# Mutating a minibinder against a Flavobacteriia sensor of an ECF-type sigma factor

The surface covered by this 94-residue minibinder was mostly helical, with leucines and phenylalanines set among charged side chains and a basic, proline-rich tail alongside. It belonged to the target, a sensor of an ECF-type sigma factor from Flavobacteriia.

Target sequence: MKTKIYSLLILLLFTSLGFSQGFRDKKEKIKALKIAFISQKLSLTTEQAEKFWPIYNKYEDKIVALKETQLKQRFQKKELTDEEALKQIEEAEAAEVEIMSLKKKMRAELIPVIGADKVVELQKIEHEFHKKLLEKLKDRKGPPPPRR

Starting binder: SKEEILKKMLKAFESISEAIKKNGKIDEGDIEAFVILYIIIEDFIDDMYRDNELSEEERDKIRDKLDEDLDEALERLDEDQLENAVILVFMIIE

Structure prediction before any mutation:
Amino acid sequence: MKTKIYSLLILLLFTSLGFSQGFRDKKEKIKALKIAFISQKLSLTTEQAEKFWPIYNKYEDKIVALKETQLKQRFQKKELTDEEALKQIEEAEAAEVEIMSLKKKMRAELIPVIGADKVVELQKIEHEFHKKLLEKLKDRKGPPPPRR
Amino acid sequence: SKEEILKKMLKAFESISEAIKKNGKIDEGDIEAFVILYIIIEDFIDDMYRDNELSEEERDKIRDKLDEDLDEALERLDEDQLENAVILVFMIIE
């Protein structure tokens, strides 16, 4: 009980700062890292890359935005009535349907440009990128501070 | 007490870590708590060490266990879970 309350208070402090220019800058840096990582791992011709990136970025931006909204709803500390809970369930289900629809549309637009084999490779590369980003949590600590 | 708070956070973190390892029923809220606990515990033990309330050896032991559990969880989470965890981290961390 107390551990969950303490964790929620810490989380509330982070969310109470809201989304500042600093947060938007971090998103753009991560997007740039993802672009660099995919570019290095996915062998595209110049012509393919010129067509691939506008398609990929368009759909990925929409998917990330929907996922951010879903996460924000789950972190709202609010007691819900039955009516509000049902509405939240319906909105979450609608978001899942839309995310799947966007993924299917992106795949349909990418396959003529890069081929299905590279779309499968892209999925594996994205998985690797996300795993490597989370592994970076271990690096944020740095060396132990000196004792004083 | 800080020691009791730390023990409860570690217990909660380990419970979720074990559930992930077993591919048991783990919901998105538990994954979110796992990521949050990792971040908070790291900051908490660093603060305790800086204040001479935790030895370097005790902090390093806790860090090593947390990192081991993170690595194991990352091998078991699917792509949607990983992407959601990434988004969460960047919504929370400055």
């Amino acid at each position: 009980m107390k551990t969950k309350i303490y964790s929620l208070l810490i989380l509330l402090l982070f969310t109470s700062l809201g989304f500042s220019q600093g947060f938007r800058d971090k998103k753009e840096k991560i997007k740039a890292l993802k672009i660099a990582f995919i570019s290095q791992k996915l062998s595209l011709t110049t012509e393919q890359a010129e067509k691939f990136w506008p398609i990929y970025n368009k759909y990925e931006d929409k998917i990330v935005a929907l996922k951010e909204t879903q996460l924000k709803q789950r972190f709202q500390k609010k007691e819900l009535t039955d009516e509000e809970a049902l509405k939240q369930i319906e909105e979450a289900e609608a978001a899942e349907v839309e995310i799947m629809s966007l993924k299917k549309k992106m795949r349909a637009e990418l396959i003529p440009v890069i081929g299905a084999d590279k779309v499968v490779e892209l999925q594996k590369i994205e998985h690797e990128f996300h795993k490597k980003l989370l592994e970076k949590l271990k690096d944020r600590k740095g060396p132990p501070p000196p004792r004083r | 007490s800080k020691e009791e708070i730390l023990k409860k956070m570690l217990k909660a973190f380990e419970s979720i870590s074990e559930a992930i390892k077993k591919n048991g029923k783990i919901d998105e809220g538990d994954i979110e708590a796992f990521v949050i606990l990792y971040i908070i515990i790291e900051d908490f033990i660093d603060d305790m060490y800086r204040d001479n309330e935790l030895s370097e050896e005790e902090r390093d032991k806790i860090r090593d266990k947390l990192d081991e559990d993170l690595d194991e969880a990352l091998e078991r989470l699917d792509e949607d879970q990983l992407e959601n965890a990434v988004i969460l981290v960047f919504m929370i961390i400055e």

Every structure and binding outcome here was computed, not measured. Each mutant was built on the best design so far, called the reference, and all mutations were in the binder.

## 1. I5L, L70A, M91K

I5 had no steady target contact, L70 touched target K138, and M91 in helix 4 nestled among target F19, F23, L71 and K72. Against the reference, predicted binding was judged worse. L5 stayed free and A70 still reached K138, but K91 touched only target E68 and L71. Putting a charge in a greasy site probably hurt, although it was not tested alone.

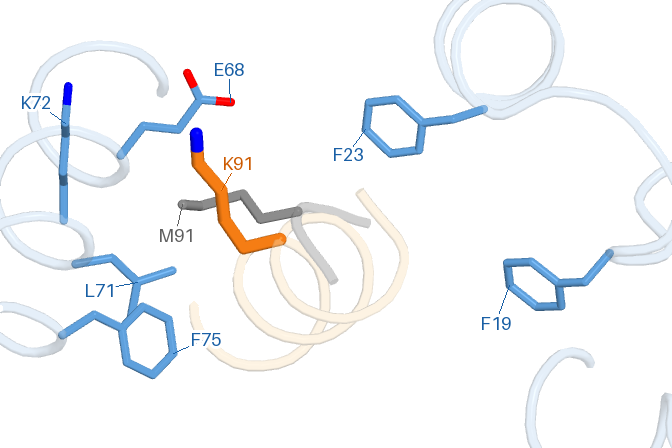
M91K near target F19, F23, E68 and L71, with the old side chain gray, the new one orange and target residues blue. Only one of the repeated predictions is pictured each time, with dashes for its possible hydrogen bonds; some don't hold up in repeat predictions, and the text doesn't count them.

## 2. I36V, A85I, F90Y, E94N

I36, A85 and F90 rested on target F75, L134 and I30 respectively, while terminal E94 grazed target K26. Predicted affinity came out flat. V36 lost its contact and I85 kept its own. Y90 added target K27 and a hydrogen bond to E68, and N94 bonded to the target's D25 backbone. Gains and losses may have cancelled.

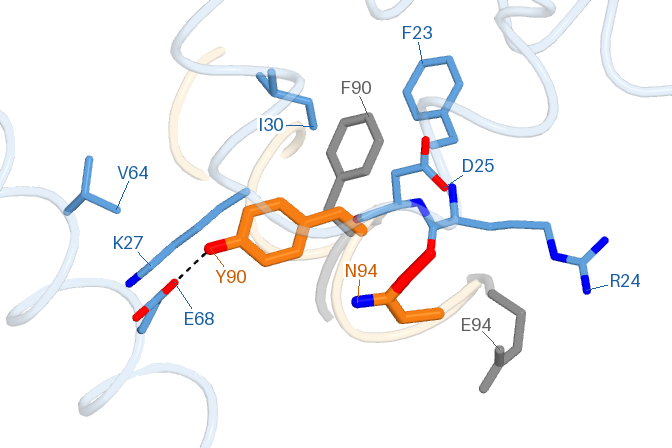
F90Y and E94N with target D25, K27, I30 and E68.

## 3. M9K, E42D, I87K

M9 had no steady partner, E42 formed a salt bridge with target K141, and I87 in helix 4 lay against target K67, E68 and L71. With these mutations, predicted affinity fell sharply. The binder could not be placed reliably, leaving no new contacts to interpret. Charging the well-packed position 87 was one plausible cause.

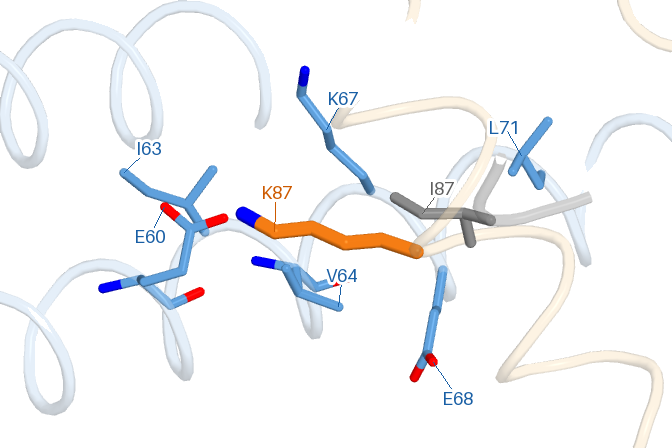
I87K laid onto the earlier design's pose, near target K67, E68 and L71.

## 4. K8R

K8 in helix 1 made no lasting contact with the target. Computed binding was essentially unaltered. Arginine found no partner either, as might be expected of a conservative swap outside the interface.

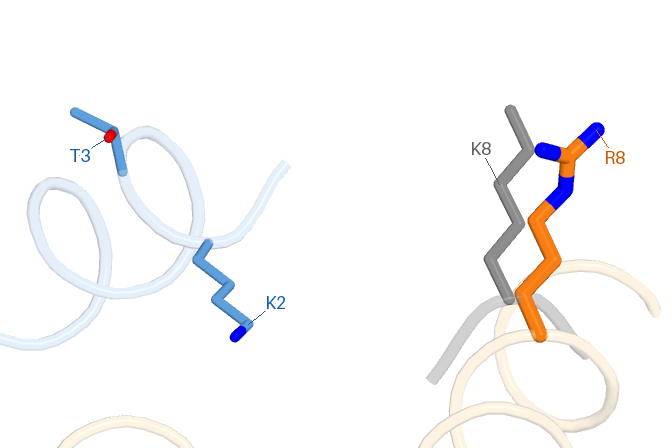
K8R with target K2 and T3.

## 5. E79N

E79 in helix 4 hydrogen-bonded to target H127 and H130. The mutant was predicted to bind tighter and became the reference. N79 kept the H130 bond, bonded to the H127 backbone and leaned on target E126. A short, neutral amide probably suited a site beside that glutamate better than an acid did.

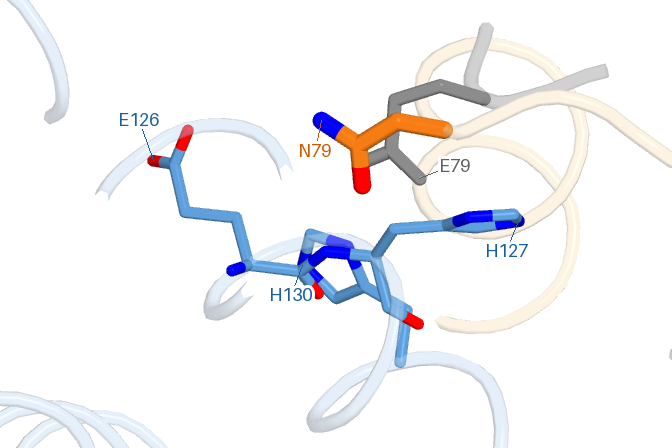
E79N with target E126, H127 and H130.

## 6. D46Y, D67N, F90A

D46 in helix 2 touched target P145, D67 in helix 3 met target K138 and K141, and F90 sat on target I30. Modelled binding was judged better, and all three mutations were carried forward. Y46 added contact with K141, N67 kept K138 without the K141 salt bridge, and A90 touched target F23 while binder V86 took over I30. Tyrosine lying along the tail may have helped, but so may the repacking around alanine.

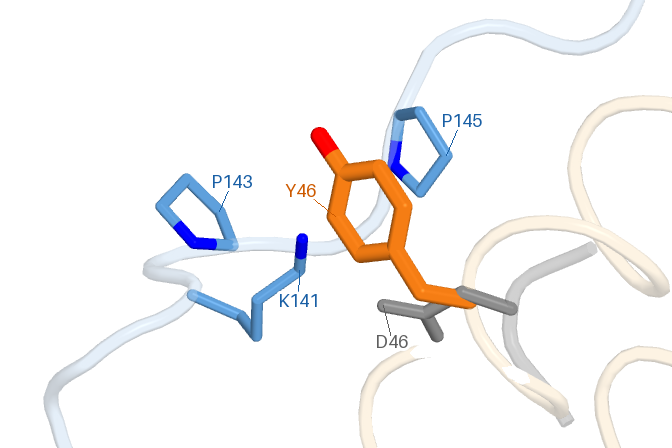
D46Y with target K141, P143 and P145.

## 7. E42S, L74I, M91F, E94Q

E42 touched target K141, L74 met target K131, L134 and E135, and M91 met target F23, L71 and K72. E94 only brushed the target around S20 to K26. The affinity prediction stayed level. I74 kept the same partners, F91 traded F23 for target F75, S42 grazed target R140, and Q94 was free. Position 91 apparently accepted another large hydrophobic residue, at least in this combination.

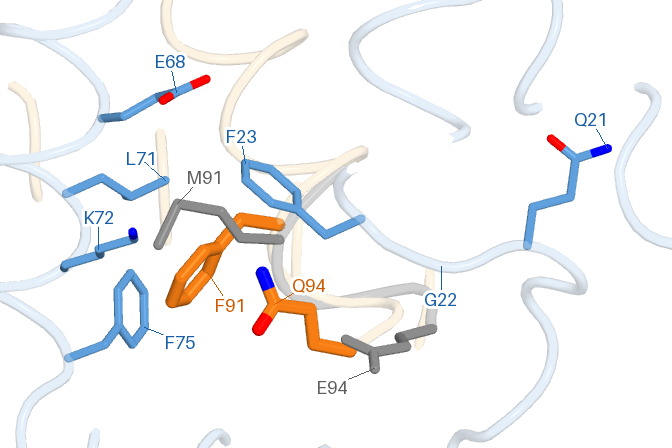
M91F and E94Q with target F23, L71, K72 and F75.

## 8. N67Y, E83V, I87T

N67 touched target K138, E83 formed salt bridges with target K34 and K67, and I87 lay on target K67, E68 and L71. With these mutations, expected affinity dropped steeply. Y67 gained a bond to the K138 backbone, but V83 lost the salt bridges, T87 lost target K67, and binder D80 no longer paired with that lysine. Disruption around target K67 seemed the likeliest cause.

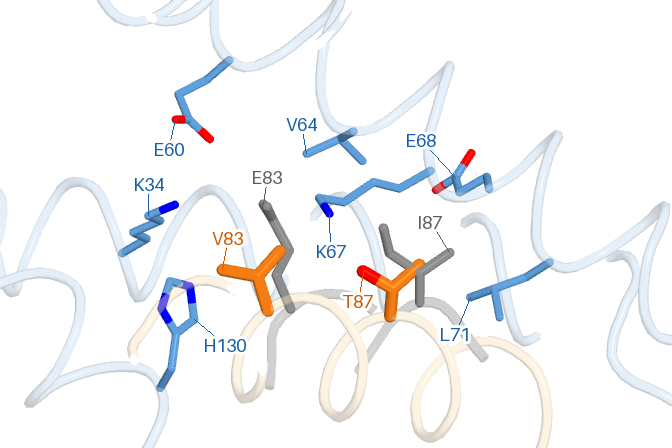
E83V and I87T with target K34, K67, E68 and L71.

## 9. E32Y

E32 in helix 2 touched target L71 and F75 and paired with target R74. Computed binding was tighter, and Y32 was kept. Tyrosine gave up the salt bridge but lay against the same residues, while binder I40 and I92 gained target L12 and F19. An aromatic ring probably matched this largely nonpolar patch better than a carboxylate.

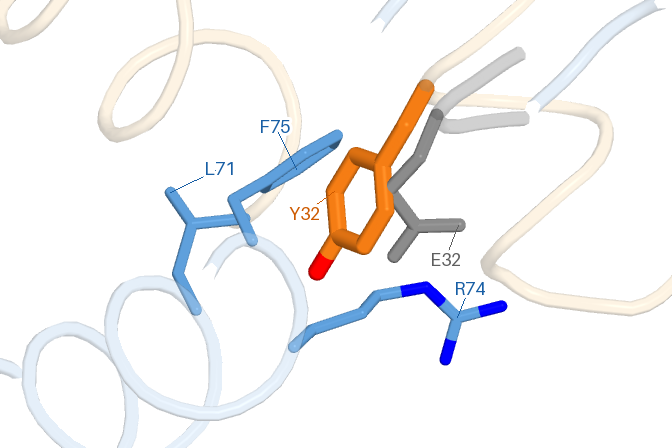
E32Y with target L71, R74 and F75.

## 10. M9A, D43E, N79Q, I87V

M9 grazed target L8 and L12, D43 paired with target R140 and K141, N79 bonded to target H127 and H130, and I87 met target K67, E68 and L71. The mutant was predicted to be far looser than the reference. A9 was free, E43 and V87 kept their partners, and Q79 lost the H127 backbone bond. A longer amide or thinner packing at 87 may have mattered, but these modest changes hardly explained so large a drop.

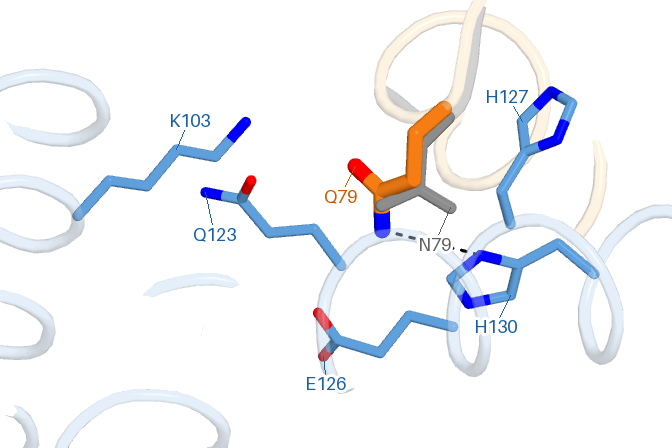
N79Q with target E126, H127 and H130.

## 11. R59Y

R59 in helix 3 rested on target P144. Predicted binding was judged equivalent to the reference. Tyrosine rested on the same proline, suggesting that this contact did not need a charge.

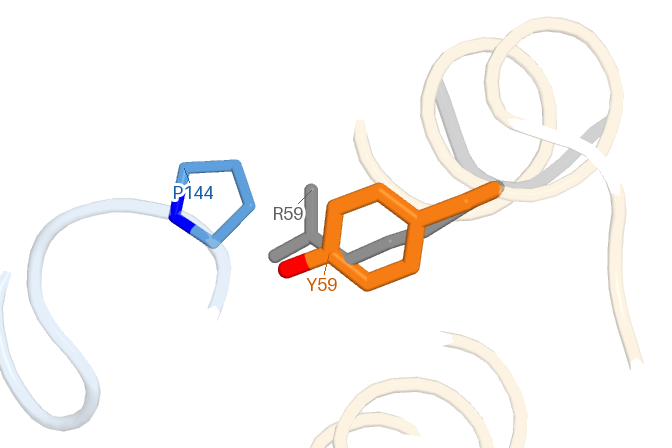
R59Y with target P144.

## 12. E56R

E56 in helix 3 only skimmed target R147. Predicted affinity was flat. R56 skimmed target P144 and R147, probably too loosely for the charge reversal to matter.

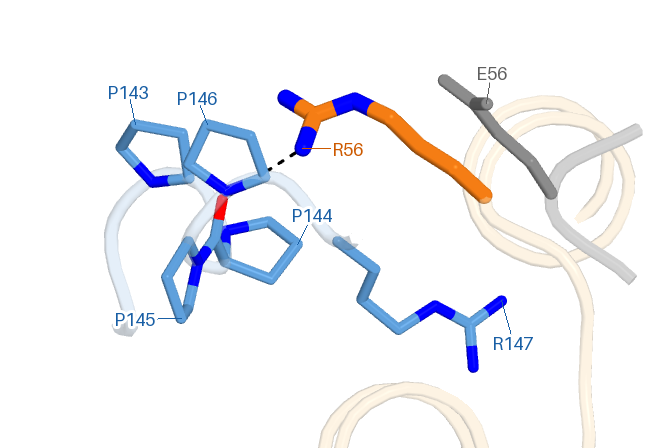
E56R with target P144 and R147.

## 13. E42K

In the reference, E42 in helix 2 paired with target R140 and touched K141. With E42K, modelled affinity stayed about where it was. Lysine hydrogen-bonded to the backbone of target L137 and K138, perhaps offsetting the lost salt bridge.

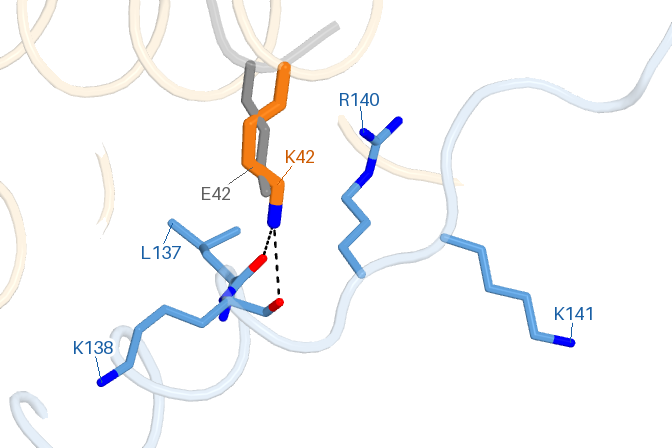
E42K with target L137, K138, R140 and K141.

## 14. E42V, N52G, E83Q, V86L

E42 paired with target R140, and loop residue N52 bonded to target R147 and R148. E83 bridged target K34 and K67 but sat near the acidic E60, while V86 touched target I30, H130, L133 and L134. Computed binding was tighter, making this the reference.

V42 lay against R140, G52 let go of the tail, and L86 kept I30, L133 and L134. Q83 hydrogen-bonded to target E60 and K67, plausibly relieving repulsion while keeping polar bonds that valine could not make. No mutation here was tested alone.

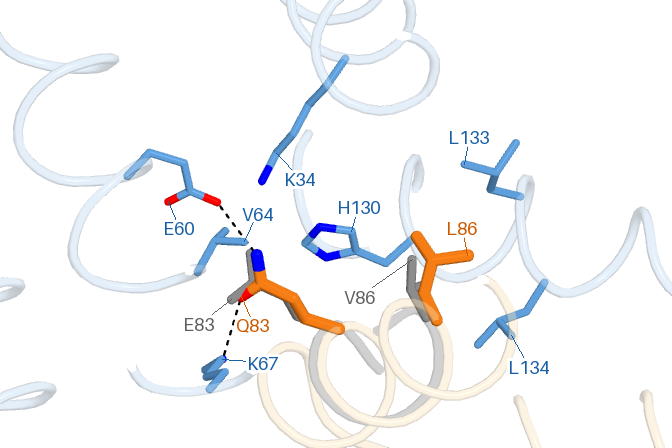
E83Q and V86L with target E60, K67, L133 and L134.

## 15. D71W

D71 in helix 3 formed a salt bridge with target K138, close to target E135. The mutant was predicted to bind far more loosely and was dropped. W71 touched E135 but lost K138. The missing salt bridge, the added bulk or both probably outweighed any relief of repulsion.

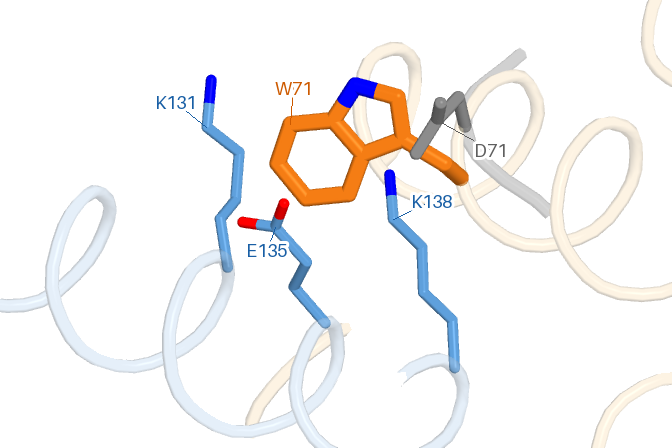
D71W with target K131, E135 and K138.

## The final design and what this target wanted

Mutant 14 was the overall best, with far better predicted binding than the start and a confidently modelled interface. It carried E32Y, E42V, D46Y, N52G, D67N, E79N, E83Q, V86L and F90A.

Final binder: SKEEILKKMLKAFESISEAIKKNGKIDEGDIYAFVILYIIIVDFIYDMYRDGELSEEERDKIRDKLNEDLDEALERLDNDQLQNALILVAMIIE

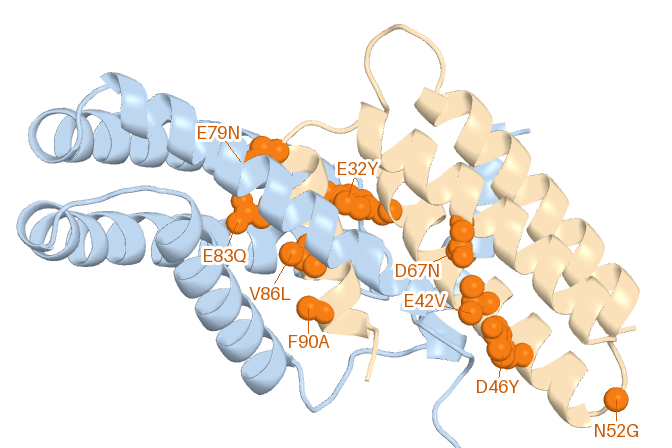
The whole final complex, with the target pale blue, the binder pale orange and side chains that differ from the start as orange spheres.

The predictions favored a hydrophobic face on helix 4, with L86 on target L133 and L134, I87 on target K67 and L71, and a large nonpolar residue at 91 beside the target's phenylalanines. Next to that face they favored neutral amides near the target's glutamates: asparagine at 79 and, less certainly, glutamine at 83. On helices 2 and 3, single mutations supported tyrosine at 32 against target L71, R74 and F75, and aspartate at 71 paired with target K138.

Binder positions 8, 42, 56 and 59 tolerated the single swaps tried. The predictions argued against tryptophan at 71 and, from combined mutants only, against lysine at 91, valine at 83, glutamine at 79, and a charged or smaller side chain at 87.